We start with an 86-residue minibinder set against nicotinamide-nucleotide amidase from Alphaproteobacteria.

The starting design: DSEEEKEMVEIMYRFLKALEKVLKNNNLSPADREKLEKYKKEIKEILKKYKNDEGLDDDDIEYVKKIVPEVFLRFIDDDEDEEEEF

The target: MSLFPQDIISTAEAIIRDFTAAGLMVSTAESCTGGLIAGALTDISGSSAVVDRGFVTYTNSAKMEVLGVQAETLLRFGAVSEETARQMVHGALFRSRAEIAVAVTGIAGPGGGSAEKPVGLVHLAAKSRAGAIIHRKMLYGDIGRSEVRLATIRTALEMVRSLLAA

Co-folded model of the target and the binder:
């Protein structure tokens, strides 16, 4: 019995298998998901060969201190932005031994949204040491806090897989 | 650089908004309140010089780059569920 839906478990299993075969590691930088991406990966037996570390940076100060996100970026663009997600993923790579990192920051709800940044808005970034970087802006909608967080896990794991296959 | 100067001015206006929010906090010590009020006043003075076509000198830029992170690290608490635009 798993803590996660079967589709997430299946994707996480594939990641652990493929990264193990490649001899590569992954790290995570999470805000709105609270560590659940790392949780999904570490739910898989043998994940210690693949998961280097996870960063949970829920506050602006944690993003700055732990991942090196710039105060100026937070002031100009906010914590839920492409610019912040890109800095989070850069920090997650720089401060880990992973080949690939993924970062997420978003508004799971029910509060916190605005017209410009509604509940269900999540920015994700994934980056490799080889230099590839991708960004996704997702508008999952006001579908419930847990459902936004689960959708974010799915997208994050998909992005990790896409960078490994590249 | 004109683009760097514009970015710094945007940062200063957003920082003033952040300071106003922090100063509404009833839990601030008198010393912290005095410090934050001083920062607010000084940023307003720098912006006044800019509006008078004096531009931003290096000392002004260095000052802003020093105090903005300090305020974020010490006084600003942000929850992803309650993201606020500054």
């Amino acid at each position: 019995m798993s803590l996660f839906p079967q589709d997430i478990i299946s994707t996480a299993e594939a990641i652990i298998r493929d990264f193990t075969a490649a001899g590569l590691m992954v790290s995570t930088a999470e805000s709105c998901t609270g560590g659940l991406i790392a949780g999904a990966l570490t739910d898989i037996s043998g994940s210690s060969a693949v998961v280097d570390r996870g960063f949970v940076t829920y506050t602006n100060s944690a993003k700055m201190e732990v991942l090196g996100v710039q105060a100026e970026t937070l002031l100009r663009f906010g914590a839920v932005s492409e610019e912040t997600a890109r800095q989070m993923v850069h920090g997650a790579l720089f401060r880990s031994r992973a080949e690939i990192a993924v970062a997420v920051t978003g508004i799971a709800g029910p509060g916190g949204g605005s017209a410009e940044k509604p509940v269900g808005l999540v920015h994700l970034a994934a980056k490799s040491r080889a230099g590839a970087i991708i960004h996704r802006k997702m508008l999952y909608g006001d579908i419930g806090r847990s459902e936004v967080r689960l959708a974010t896990i799915r997208t994050a794991l998909e992005m990790v897989r896409s960078l490994l296959a590249a | 650089d004109s683009e760097e100067e514009k970015e710094m001015v945007e940062i200063m206006y957003r920082f003033l908004k952040a300071l106003e929010k922090v100063l509404k906090n009833n839990n601030l010590s008198p010393a912290d309140r005095e410090k934050l009020e001083k920062y607010k006043k000084e940023i307003k003075e720098i912006l006044k010089k800019y509006k008078n076509d004096e531009g931003l000198d290096d000392d002004d830029i260095e000052y802003v780059k020093k105090i903005v992170p300090e305020v974020f690290l010490r006084f600003i608490d942000d929850d992803e569920d309650e993201e606020e635009e500054f």

The binder's first helix lies against target Glu72, Leu75 and Arg76, its third covers a patch around target Met64 and Ala71, and its acidic tail reaches into nearby loops. Every structure and outcome here is a prediction, with no experiment behind it.

We first try F72M. Binder Phe72 rests on target Asn60, Met64, Ala71, Leu74 and Leu75. All told, the variant is predicted to bind more strongly, and it becomes the current lead. Met72 keeps target Met64, Ala71 and Leu75 as the binder shifts and sheds some contacts. A flexible chain may fit this patch better than a rigid ring.

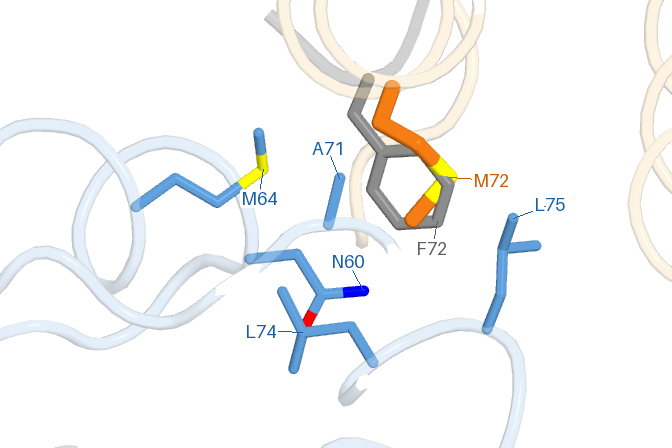
F72M, with the old side chain gray, the new one orange, and target Asn60, Met64, Ala71, Leu74 and Leu75 blue. Dashes in these pictures mark polar contacts in a single prediction; the description keeps to bonds found in a majority of the models.

In F15K/E84H, binder Phe15 starts on target Leu75, while Glu84 touches target Ile107 and pairs with Arg145. Given these mutations, the variant is expected to fall far short of the current lead. No reliable pose emerges. Losing either hydrophobic cover or a salt bridge could be responsible.

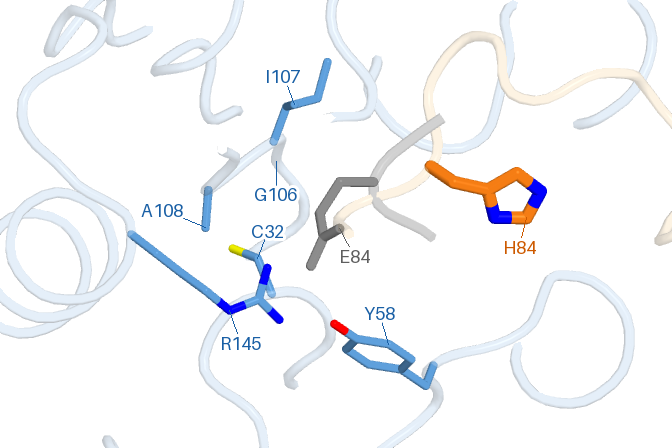
E84H near target Tyr58, Ile107 and Arg145.

P69R/D78H replaces a proline lying on target Ala71 and an aspartate grazing target Thr59 and Asn60. With this pair, the current lead is predicted to be outperformed, so both mutations carry forward. Each new residue makes only glancing contact, though binder Met72 gains target Leu74. Removing proline may steady the third helix, but neither mutation is tested alone.

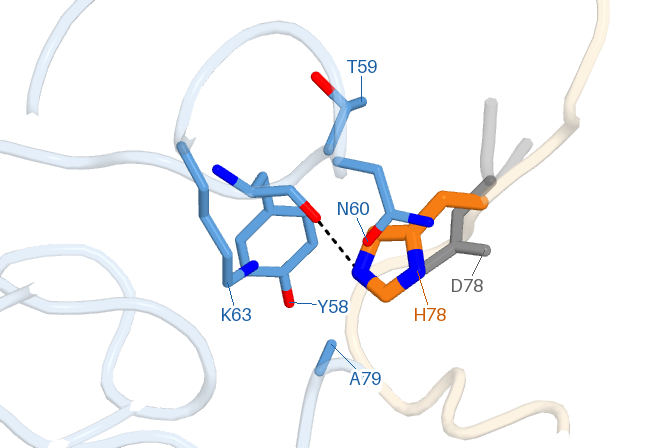
D78H beside target Tyr58, Thr59 and Asn60.

Now take E7W/L73N. Binder Glu7 forms a salt bridge with target Arg76, and Leu73 sits against target Ser61, Met64 and Glu65. The binder ends up far worse in predicted binding, with no dependable placement. The lost charge pair, the shorter polar chain at 73, or both may be to blame.

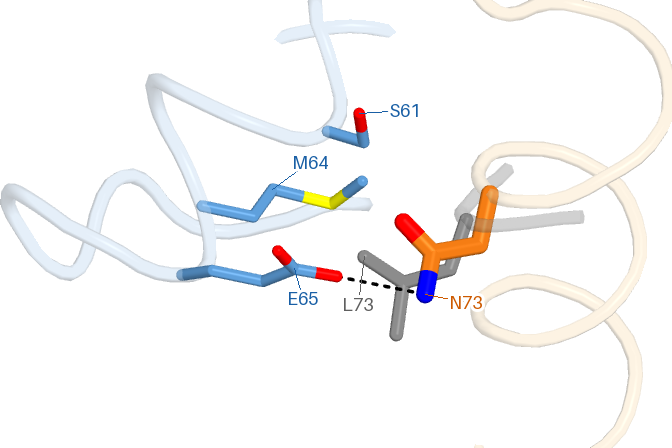
L73N against target Ser61, Met64 and Glu65.

F15Y/R69E alters the ring on target Leu75 and the arginine brushing target Met64 and Ala71. Overall, the variant is modelled to bind much more weakly. It cannot be placed with confidence. The added hydroxyl may fit poorly, or the new acid may be repelled by the target's glutamates.

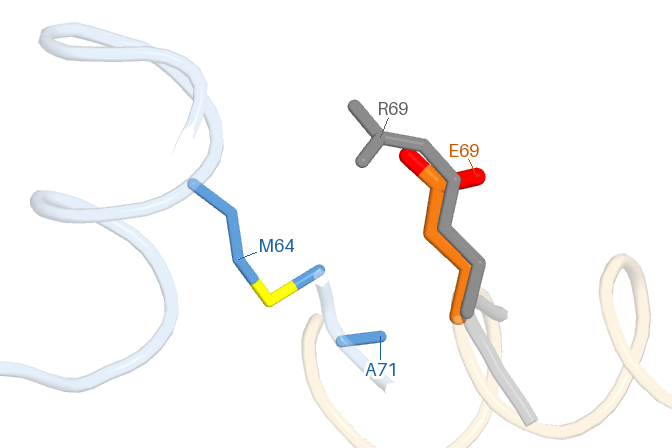
R69E beside target Met64 and Ala71.

M72I changes the methionine that touches target Met64, Ala71 and Leu74. Given this mutation, we expect weaker binding than the current lead's. Ile72 holds only target Ala71, and new hydrogen bonds from binder Glu83 do not compensate. The branched chain probably lacks methionine's reach.

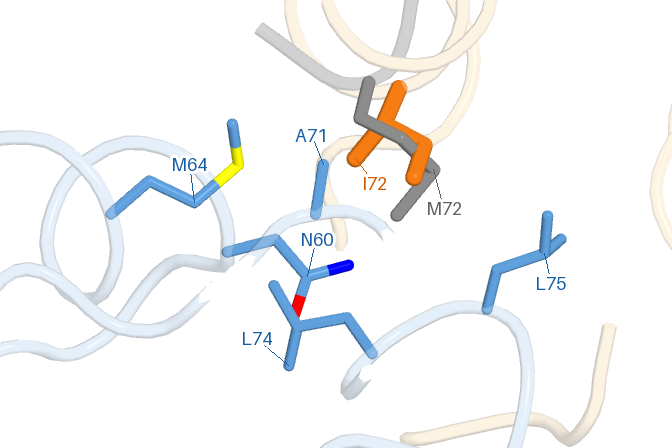
M72I among target Met64, Ala71, Leu74 and Leu75.

In I11L/D81Q, binder Ile11 starts against target Glu72 and Arg76, and Asp81 skims target Ile107 and Gly112. If these go ahead, the current lead is predicted to remain the better binder. Leu11 adds target Leu75, and Gln81 still only skims the loop, so the contacts do not explain the loss.

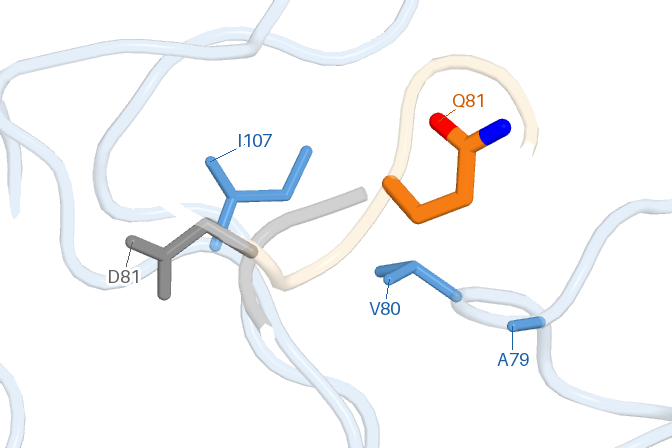
D81Q near target Ala79, Val80 and Ile107, with the old binder laid onto the new pose.

D81Y/F86Q changes that same aspartate and the terminal phenylalanine, which now has no lasting contact. The binder ends up, by prediction, binding about as well as before, and neither mutation is kept. The pose moves and Tyr81 hydrogen-bonds to the backbone of target Gly78, while Gln86 stays free. A new hydrogen bond need not be a net gain.

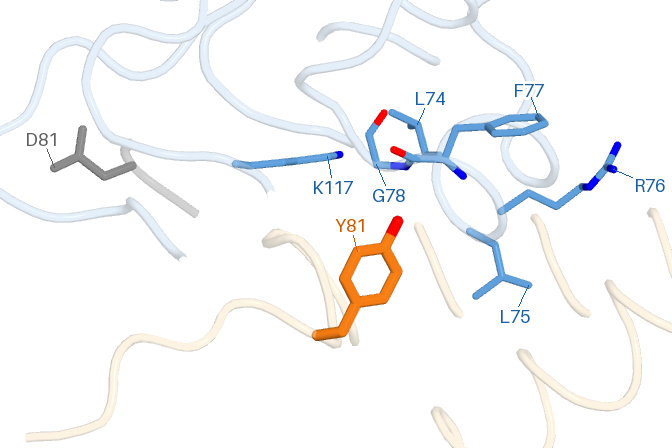
D81Y near target Gly78 and Lys117, with the old binder laid onto the new pose.

For E10D/R69W, binder Glu10 begins paired with target Arg76, and Arg69 lightly touches target Met64 and Ala71. All told, computed binding is about the same, and the current lead stays. Asp10 keeps the salt bridge, suggesting that either acid serves. Trp69 settles onto both of arginine's neighbours without evident benefit.

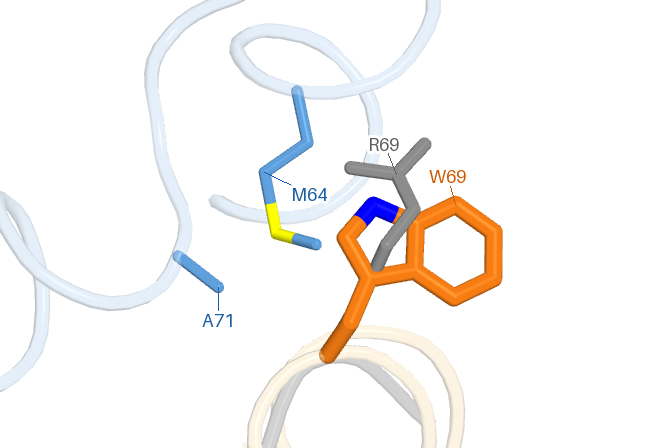
R69W beside target Met64 and Ala71.

R14I/E83P replaces an arginine lying on target Leu75 and Arg76 and a glutamate grazing target Gly113. The variant is expected to roughly equal the current lead and is set aside. Ile14 keeps both partners, so the hydrocarbon part may be what matters there. Pro83 remains peripheral, and a shift in pose trades contacts elsewhere.

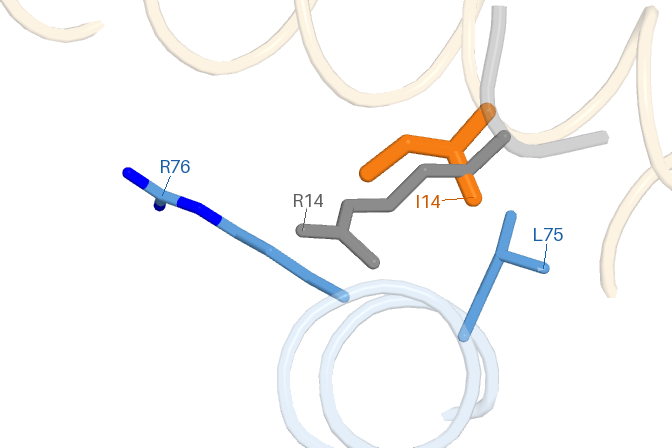
R14I against target Leu75 and Arg76.

I11F changes only the isoleucine on target Glu72 and Arg76. If it goes ahead, the current lead is predicted to be the better binder by far. No trustworthy pose results, perhaps because the ring is too bulky for this spot between helices.

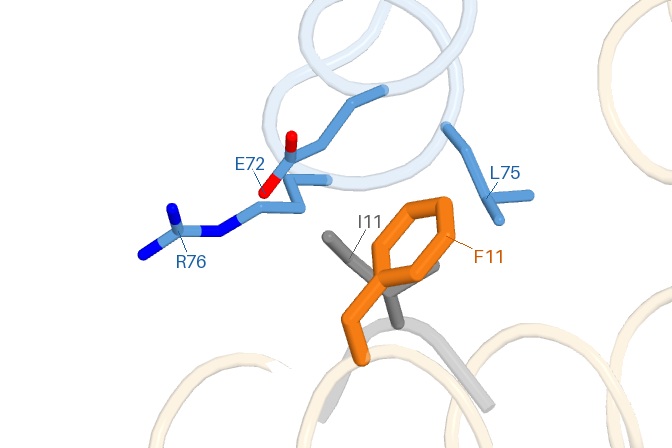
I11F beside target Glu72, Leu75 and Arg76.

E7K/M72I changes the glutamate paired with target Arg76 and the methionine on target Met64, Ala71 and Leu74. Here the binder ends up with worse predicted binding. Lys7 puts a positive charge beside target Arg76, and Ile72 misses target Leu74. Since M72I is unfavourable alone, we cannot say how much repulsion adds.

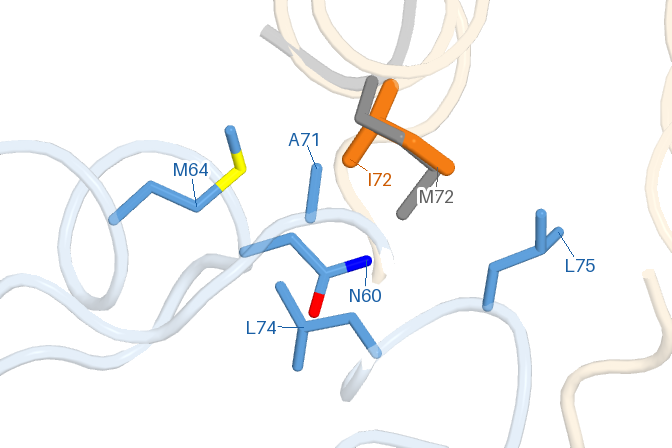
M72I beside target Met64, Ala71 and Leu74.

In F15L/L73M, binder Phe15 starts on target Leu75, and Leu73 on target Ser61, Met64 and Glu65. Taken together, the mutations strengthen predicted binding, giving a new current lead. Leu15 only brushes its partner, while Met73 keeps the same neighbours. Binder Arg14 gains a hydrogen bond to the backbone of target Arg76, and the backbone of binder Ile76 gains one to target Asn60. The pair may let the helices seat more comfortably.

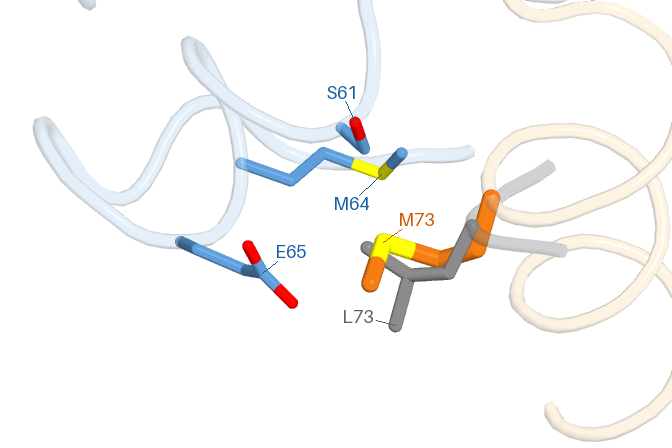
L73M against target Ser61, Met64 and Glu65.

Consider K51E/D77Q. Binder Lys51, on the second helix, has no stable target contact, while Asp77 touches target Thr59 and hydrogen-bonds to Asn60 and Ser61. Given these mutations, the variant is expected to surpass the current lead, and both are kept. Gln77 retains those contacts and adds a backbone-to-backbone hydrogen bond with target Asn60. Binder His78 settles on target Tyr58 and Thr59, though binder Glu80 loses contacts. A better-seated loop is plausible, but Glu51, still out of contact, could contribute indirectly.

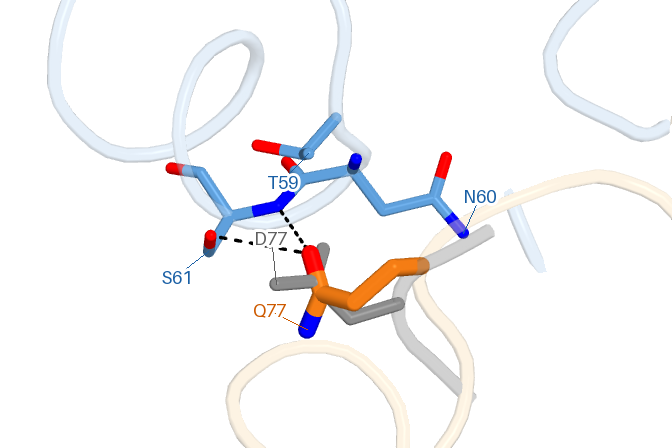
D77Q alongside target Thr59, Asn60 and Ser61.

With M72Y/D79E, binder Met72 begins on target Ala71, Leu74 and Leu75. Binder Asp79 hydrogen-bonds to the backbone of target Ala79 and Val80 and pairs with Lys117. If both go in, the current lead is predicted to stay ahead. Glu79 preserves those polar links, and Tyr72 reaches target Asn60 and Met64, but binder Val68, Arg69 and His78 each lose a contact. As with phenylalanine, a ring at 72 may disturb the fit, though the longer acid could also cost something.

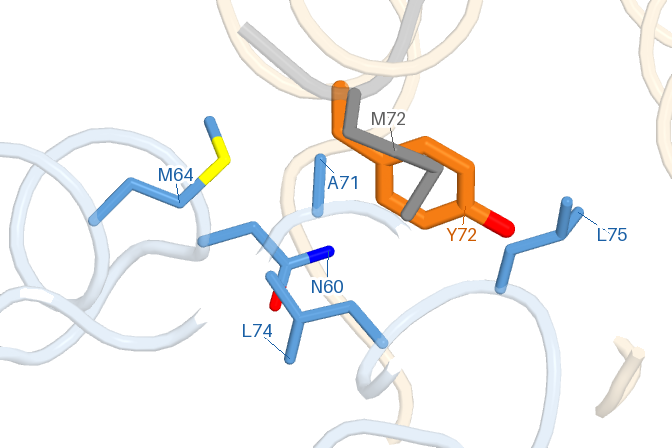
M72Y among target Asn60, Met64, Leu74 and Leu75.

D79M/D81L replaces that same Asp79 along with binder Asp81, which now hydrogen-bonds to target Gly113 and Ser114 and touches Lys117. The binder ends up binding worse in the model. The pose shifts, Met79 finds no lasting partner, and Leu81 merely grazes target Leu75. Hydrophobic chains probably cannot replace the tail's polar links.

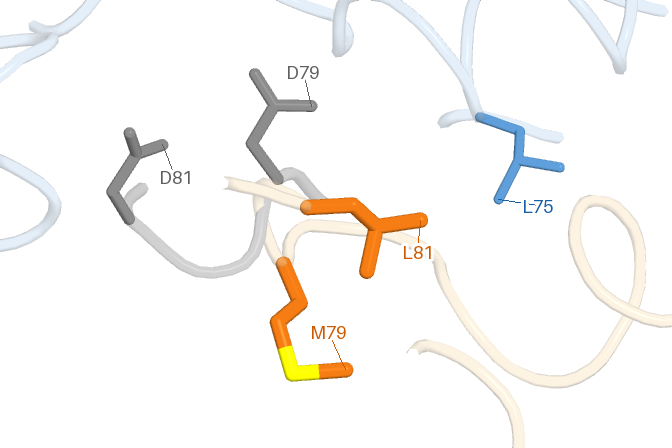
D79M/D81L with target Leu75, the old binder laid onto the new pose.

The best design overall carries F15L/K51E/P69R/F72M/L73M/D77Q/D78H. It has a confidently modelled interface and is predicted to bind far better than the start.

Its sequence: DSEEEKEMVEIMYRLLKALEKVLKNNNLSPADREKLEKYKKEIKEILKKYENDEGLDDDDIEYVKKIVREVMMRFIQHDEDEEEEF

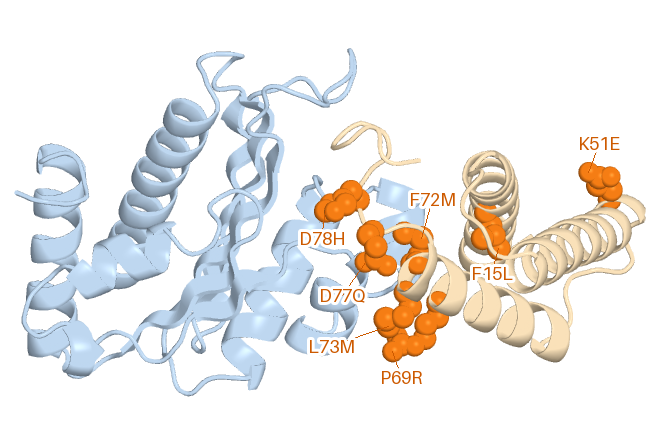
The whole final complex, with the target pale blue, the binder pale orange and the mutated side chains as orange spheres.

So what does this target want? Around target Arg76, the predictions favor acids at binder positions 7 and 10, isoleucine at 11, and a chain at 14 that can also lie on target Leu75. Across the patch from target Met64 to Leu75, they favor flexible hydrophobic residues: methionine at binder position 72, the best-isolated result, and methionine at 73 together with leucine at 15. In the tail, they favor Gln77 and His78 along target Tyr58 to Ser61, and aspartates at 79 and 81 near target Lys117.

They disfavor phenylalanine at binder position 11, and rings or isoleucine at 72. On the less certain evidence of paired mutations, they also argue against removing the acid at 7, placing polar groups at 15 or 73, putting an acid at 69, and making the tail's aspartates hydrophobic.